The nanobody covered a largely helical surface of a putative phage regulatory protein from Pseudomonas, where a patch of phenylalanine, leucine and alanine was bordered by charged side chains and a short loop. Binding was never measured, and every structure and effect described here came from computational prediction.

Target sequence: MTPIEKLVDFFGGQTKTALALDVSQAAVSYWVAGIHPMGAEKAFRAEELTGGQITARELCIRQKQPQSAA

Starting nanobody: EVQLVESGGGLVQPGGSLRLSCTASGMISSINIMGWYRQAPGNQRELAATINDDGRTKYADSVKGRFTISRDKNTVYLQMNSLKPEDTAVYYCHLLNFGGRSGVDAYWGQGTQVTVSS

Residues are numbered sequentially along each chain, not by an antibody scheme, and belong to the binder unless marked as the target's. In the starting model, L96, F98 and V104 of CDR3 lay across the hydrophobic patch, while D53 and K58 of CDR2 formed salt bridges. Framework residues Y37, L47 and W108 met the target around its T50, G51 and Q53.

The first mutant, D53→P with V104→L, was predicted to be severely impaired in binding. D53 had paired with target K16, and V104 had rested against target A20 and L49. Proline removes a charge and constrains the backbone, while leucine adds bulk, but the mutant could not be placed reliably on the target, and neither substitution could be singled out.

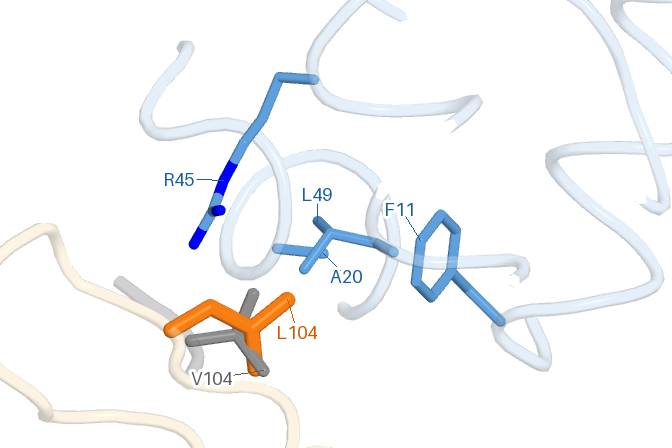
V104→L beside target F11, A20, R45 and L49, with the old side chain in gray, the new one in orange and target residues in blue. Throughout, dashed lines are the polar contacts of just the one model drawn; the text follows the consensus of the predictions, so the two can differ.

Swapped into the starting sequence, D105→T did not appreciably alter modelled binding. This CDR3 aspartate had no stable partner, and threonine only grazed target R45, so the parent sequence was retained.

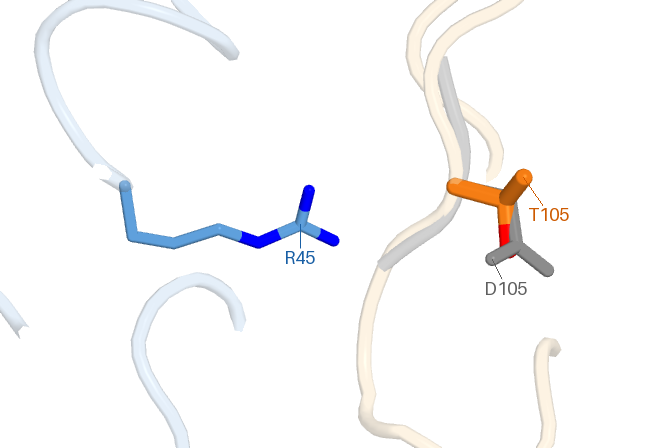
D105→T near target R45.

The effect of L96→I was to strengthen the predicted interaction. Leucine had contacted target F10, F11 and L49, whereas isoleucine kept F10 and L49. Elsewhere, H94 gained a hydrogen bond to the backbone of target L49, and D105 formed a salt bridge with target R45 while approaching the like-charged target E48. Branching closer to the backbone may have let CDR3 settle more favorably against the patch. This mutant became the parent sequence.

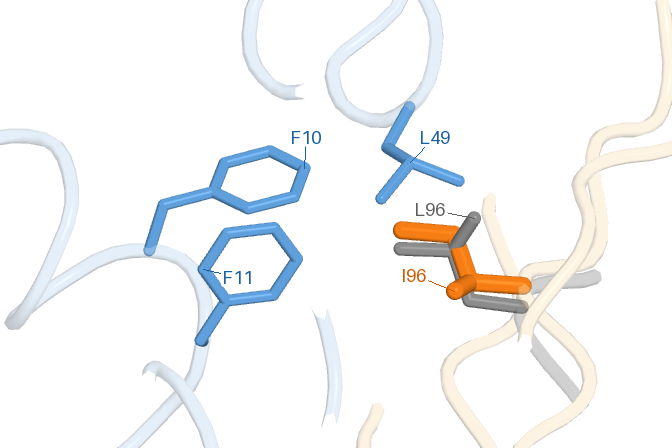
L96→I with target F10, F11 and L49.

In terms of computed binding, a D105→T mutant of this new parent was essentially unchanged. Threonine gave up the salt bridge to target R45 but also removed a negative charge near target E48, and the two effects may have cancelled. It was not kept.

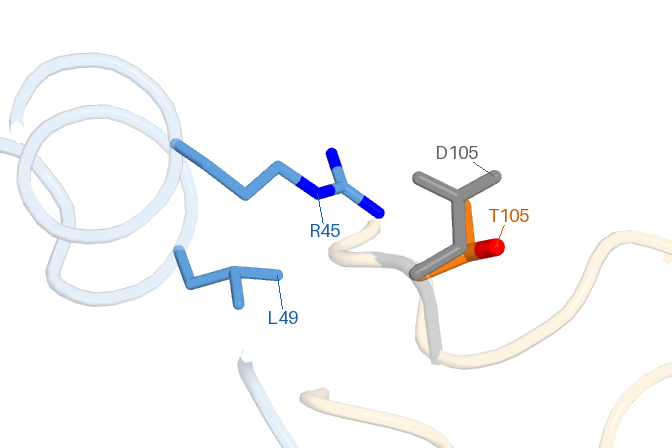
D105→T near target R45 and L49.

Introduced together, F98→I and D105→T impaired predicted binding and were discarded. F98 had reached target F11, L19 and A20, but isoleucine reached only the latter two. The salt bridge to target R45 and the hydrogen bond from H94 also disappeared. Since D105→T alone had been tolerated, the smaller side chain at 98 probably contributed, at least in this background.

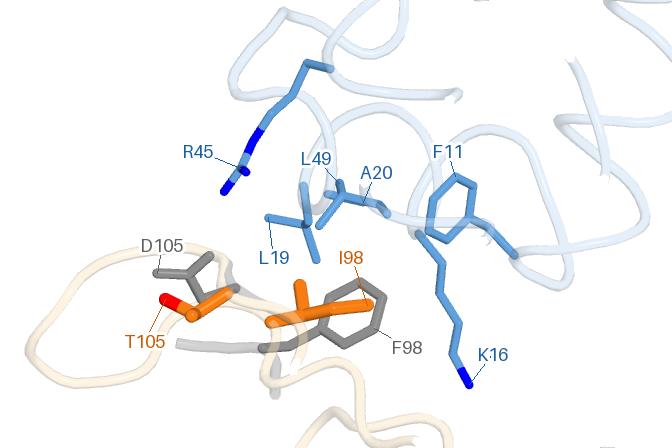
F98→I and D105→T with target F11, K16, L19, A20, R45 and L49.

K58→S left the modelled interaction much as it was and was not adopted. Serine lost both the packing and the salt bridge that lysine had made with target D9. Ion pairs often contribute little when water can solvate both partners, which may have applied here.

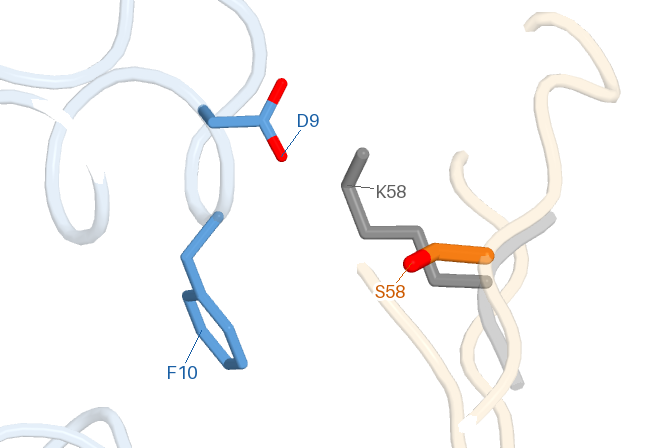
K58→S near target D9 and F10.

Predicted binding of the I96→M mutant was greatly impaired. Isoleucine had sat against target F10 and L49, and with methionine no dependable binding mode emerged. Hydrophobicity alone therefore seemed insufficient at this position, where a longer, more flexible chain may fit less well than a branched one.

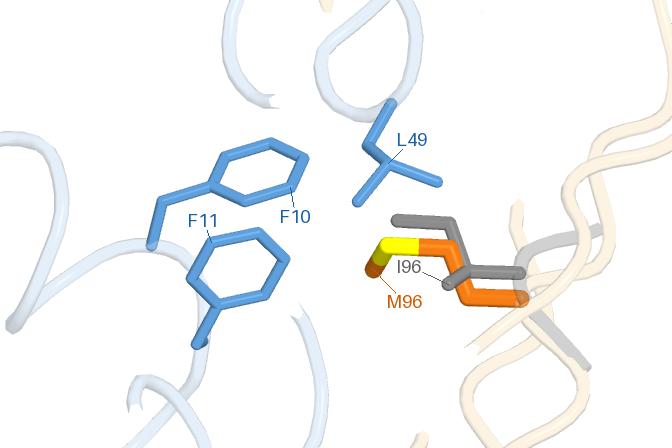
I96→M with target F10, F11 and L49.

Placed in the parent sequence, K58→R and D105→E made little difference to expected binding. Arginine preserved the salt bridge to target D9 and added contact with target F10, while glutamate lost the bridge to target R45 despite keeping the charge. A small gain may have offset a small loss, and neither substitution was carried forward.

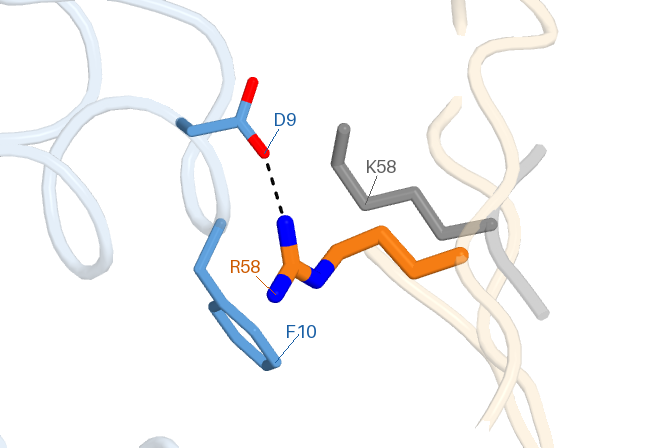
K58→R near target D9 and F10.

The combination of D53→W and H94→K sharply weakened the predicted interaction. It replaced both the aspartate that paired with target K16 and the histidine that bonded to the backbone of target L49. With no trustworthy model of the complex, the effects of the bulky tryptophan and the charged lysine could not be separated.

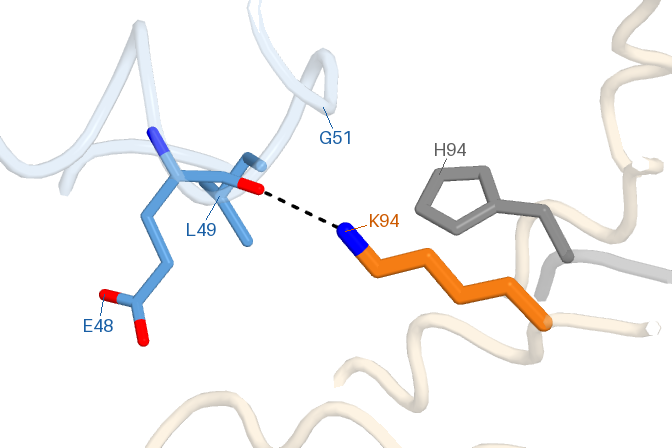
H94→K with target E48, L49 and G51.

As to modelled binding, the R56→V mutant was about level with the parent sequence, which was retained. This CDR2 arginine had only brushed target G12, and valine made no lasting contact, consistent with a peripheral position.

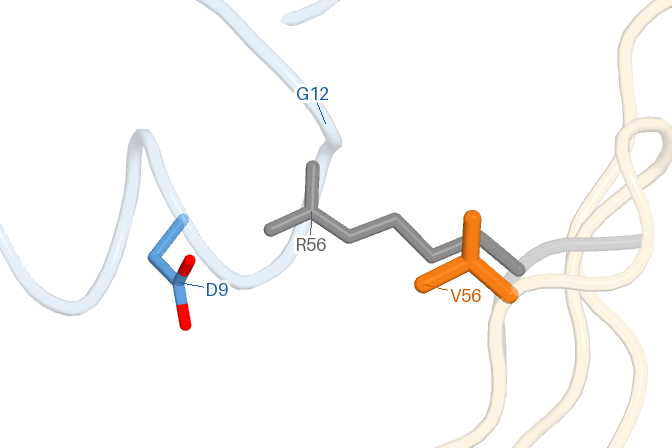
R56→V near target D9 and G12.

Swapped into the parent sequence, V104→G with D105→T boosted predicted binding. Glycine gave up valine's packing against target A20 and L49, but kept the backbone hydrogen bond to target R45 and added one to the backbone of target A20. T105 only skimmed target R45 and L49, while in CDR1, I31 gained contact with target K16 and I33 with target F10. Because D105→T alone had been neutral in this parent, glycine was the likely source of the gain, perhaps by letting the main chain approach more closely. Both substitutions were carried forward.

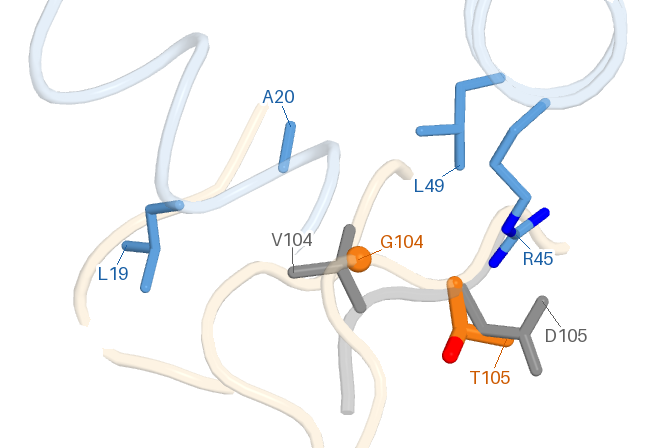
V104→G and D105→T with target L19, A20, R45 and L49.

F98→I with S102→I left the computed interaction essentially unaltered, and the pair was set aside. I98 held target L19 and A20 but lost target F11 and K16, and I33 slipped from target F10. Residue 102 remained in marginal contact with target D22. The contacts did not explain why these losses cost so little.

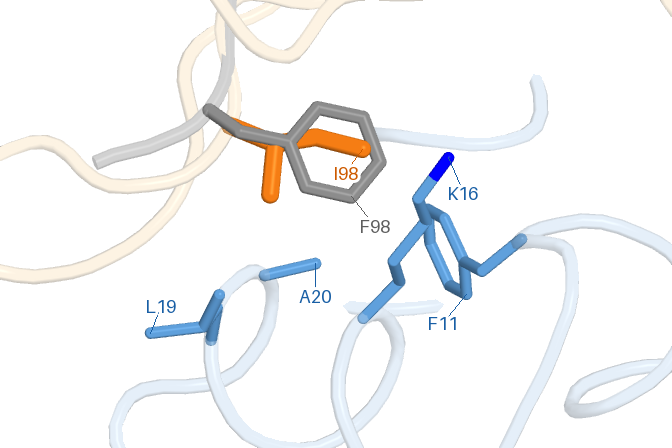
F98→I with target F11, K16, L19 and A20.

Binding was predicted to be impaired in the mutant carrying I96→L and T105→D, which restored two starting residues. Leucine met target F11 and L49 instead of target F10 and L49. D105 regained its salt bridge to target R45, but D53 and D54 lost theirs to target K16, and I33 lost target F10. The earlier single substitutions pointed to leucine as the more probable cause, and the parent sequence stood.

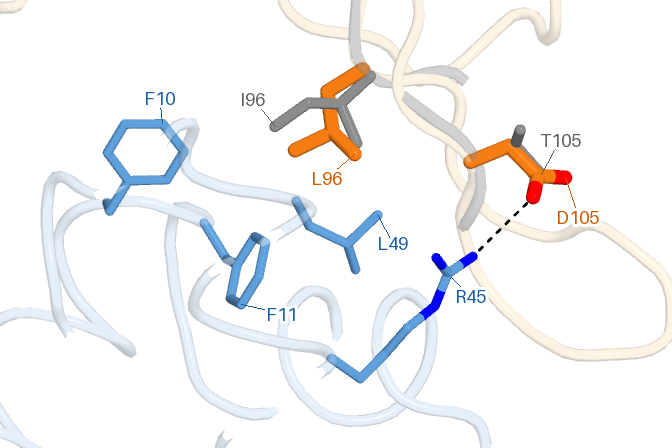
I96→L and T105→D with target F10, F11, R45 and L49.

Introduced alone, F98→I did not noticeably change predicted binding. Contact again narrowed from target F11, K16, L19 and A20 to the last two. The ring's wider reach may have mattered less once G104 bonded to the target backbone, although F98 remained in the parent sequence.

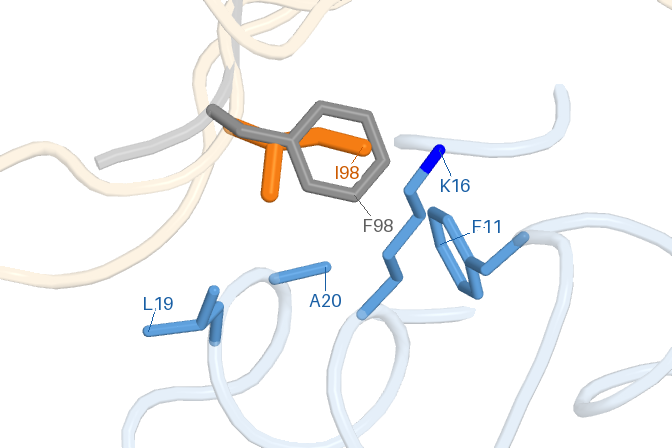
F98→I beside target F11, K16, L19 and A20.

The result of I31→Y with G99→Y was a weaker modelled interaction. Y31 met target K16 and L19 just as isoleucine had, while Y99 lost glycine's faint contact with target L19. These small differences did not account for the decline, though replacing glycine may have restricted CDR3. The mutant was dropped.

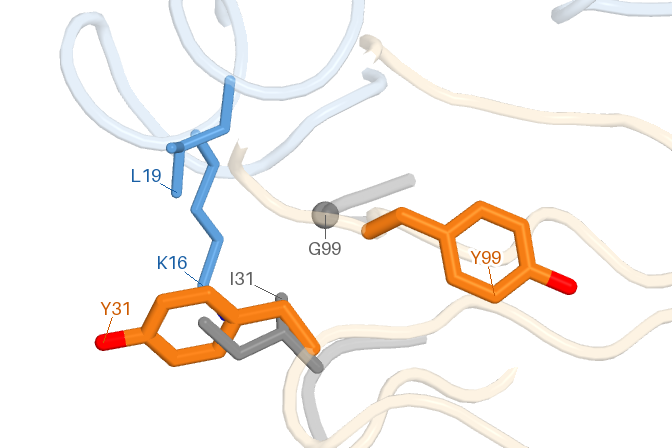
I31→Y and G99→Y near target K16 and L19.

In predicted binding, the mutant with S102→I and A106→P was effectively unchanged and was not kept. I102 lightly touched target A20, L21, D22 and R45, and proline added target E48 to alanine's contact with target L49. Meanwhile I31 lost target K16 and I33 lost target F10, possibly offsetting any gain.

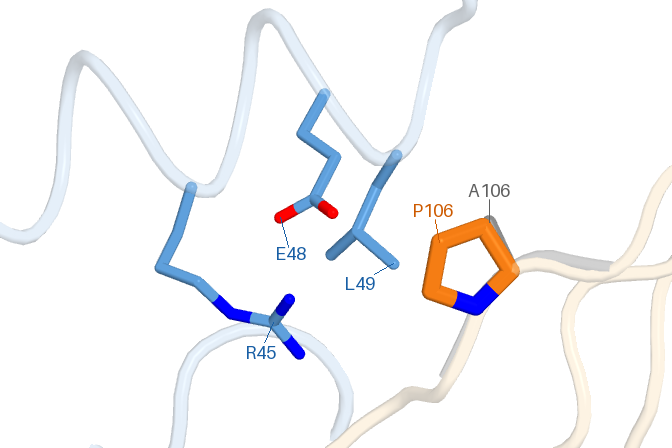
A106→P with target R45, E48 and L49.

Built into the parent sequence, F98→R and G103→L severely impaired computed binding. Arginine contacted target L19 and bonded to its backbone, but abandoned target F11, K16 and A20. Leucine pressed against target D22 and R45, where glycine had scarcely met the surface. G104 lost its bond to target A20, and both CDR1 isoleucines lost contacts. A charge over the hydrophobic patch, bulk beside G104, or both may have displaced the loop.

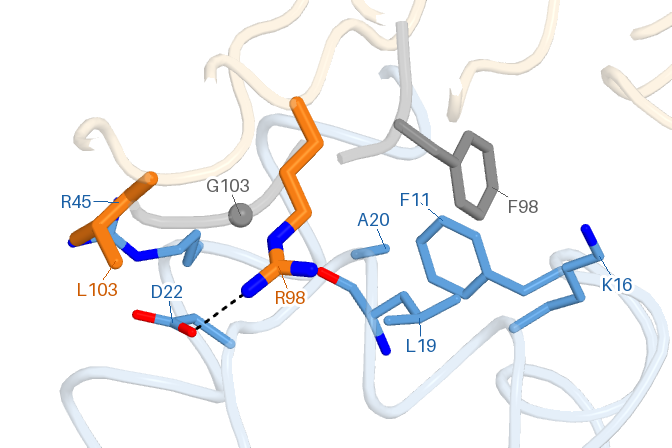
F98→R and G103→L with target F11, K16, L19, A20, D22 and R45.

The best design overall carried L96→I, V104→G and D105→T. Its interface was modelled with confidence, and it was predicted to bind far better than the starting nanobody.

Final sequence: EVQLVESGGGLVQPGGSLRLSCTASGMISSINIMGWYRQAPGNQRELAATINDDGRTKYADSVKGRFTISRDKNTVYLQMNSLKPEDTAVYYCHLINFGGRSGGTAYWGQGTQVTVSS

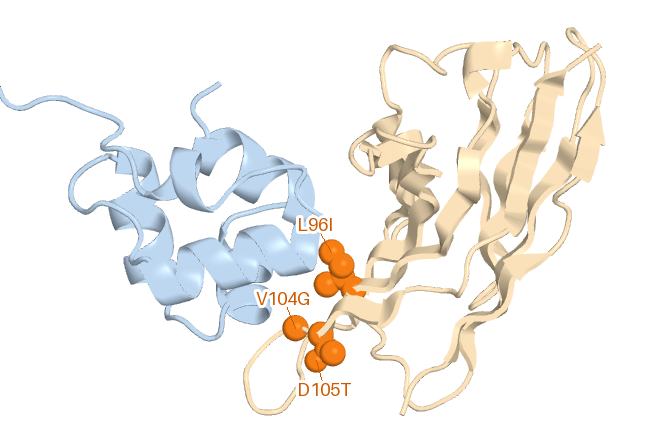
The final complex, with the target in pale blue, the binder in pale orange and the side chains changed from the start as orange spheres.

For this target, the predictions favored a CDR3 lying close against the hydrophobic patch. Isoleucine suited position 96, against target F10 and L49, and glycine suited 104, with backbone bonds to target A20 and R45. Position 98 appeared to need a hydrophobic side chain over target L19 and A20, with isoleucine matching phenylalanine only in the G104 background. Support came from I31 and I33, from aspartates at 53 and 54 facing target K16, from H94 bonding to target L49, and from framework Y37, L47 and W108, though none of these was varied alone. Charges at 56, 58 and 105 seemed individually dispensable. The predictions argued against methionine at 96 and, on the less certain evidence of paired substitutions, against replacing D53 or H94, placing arginine at 98, or adding bulk at 31, 99, 103 or 104.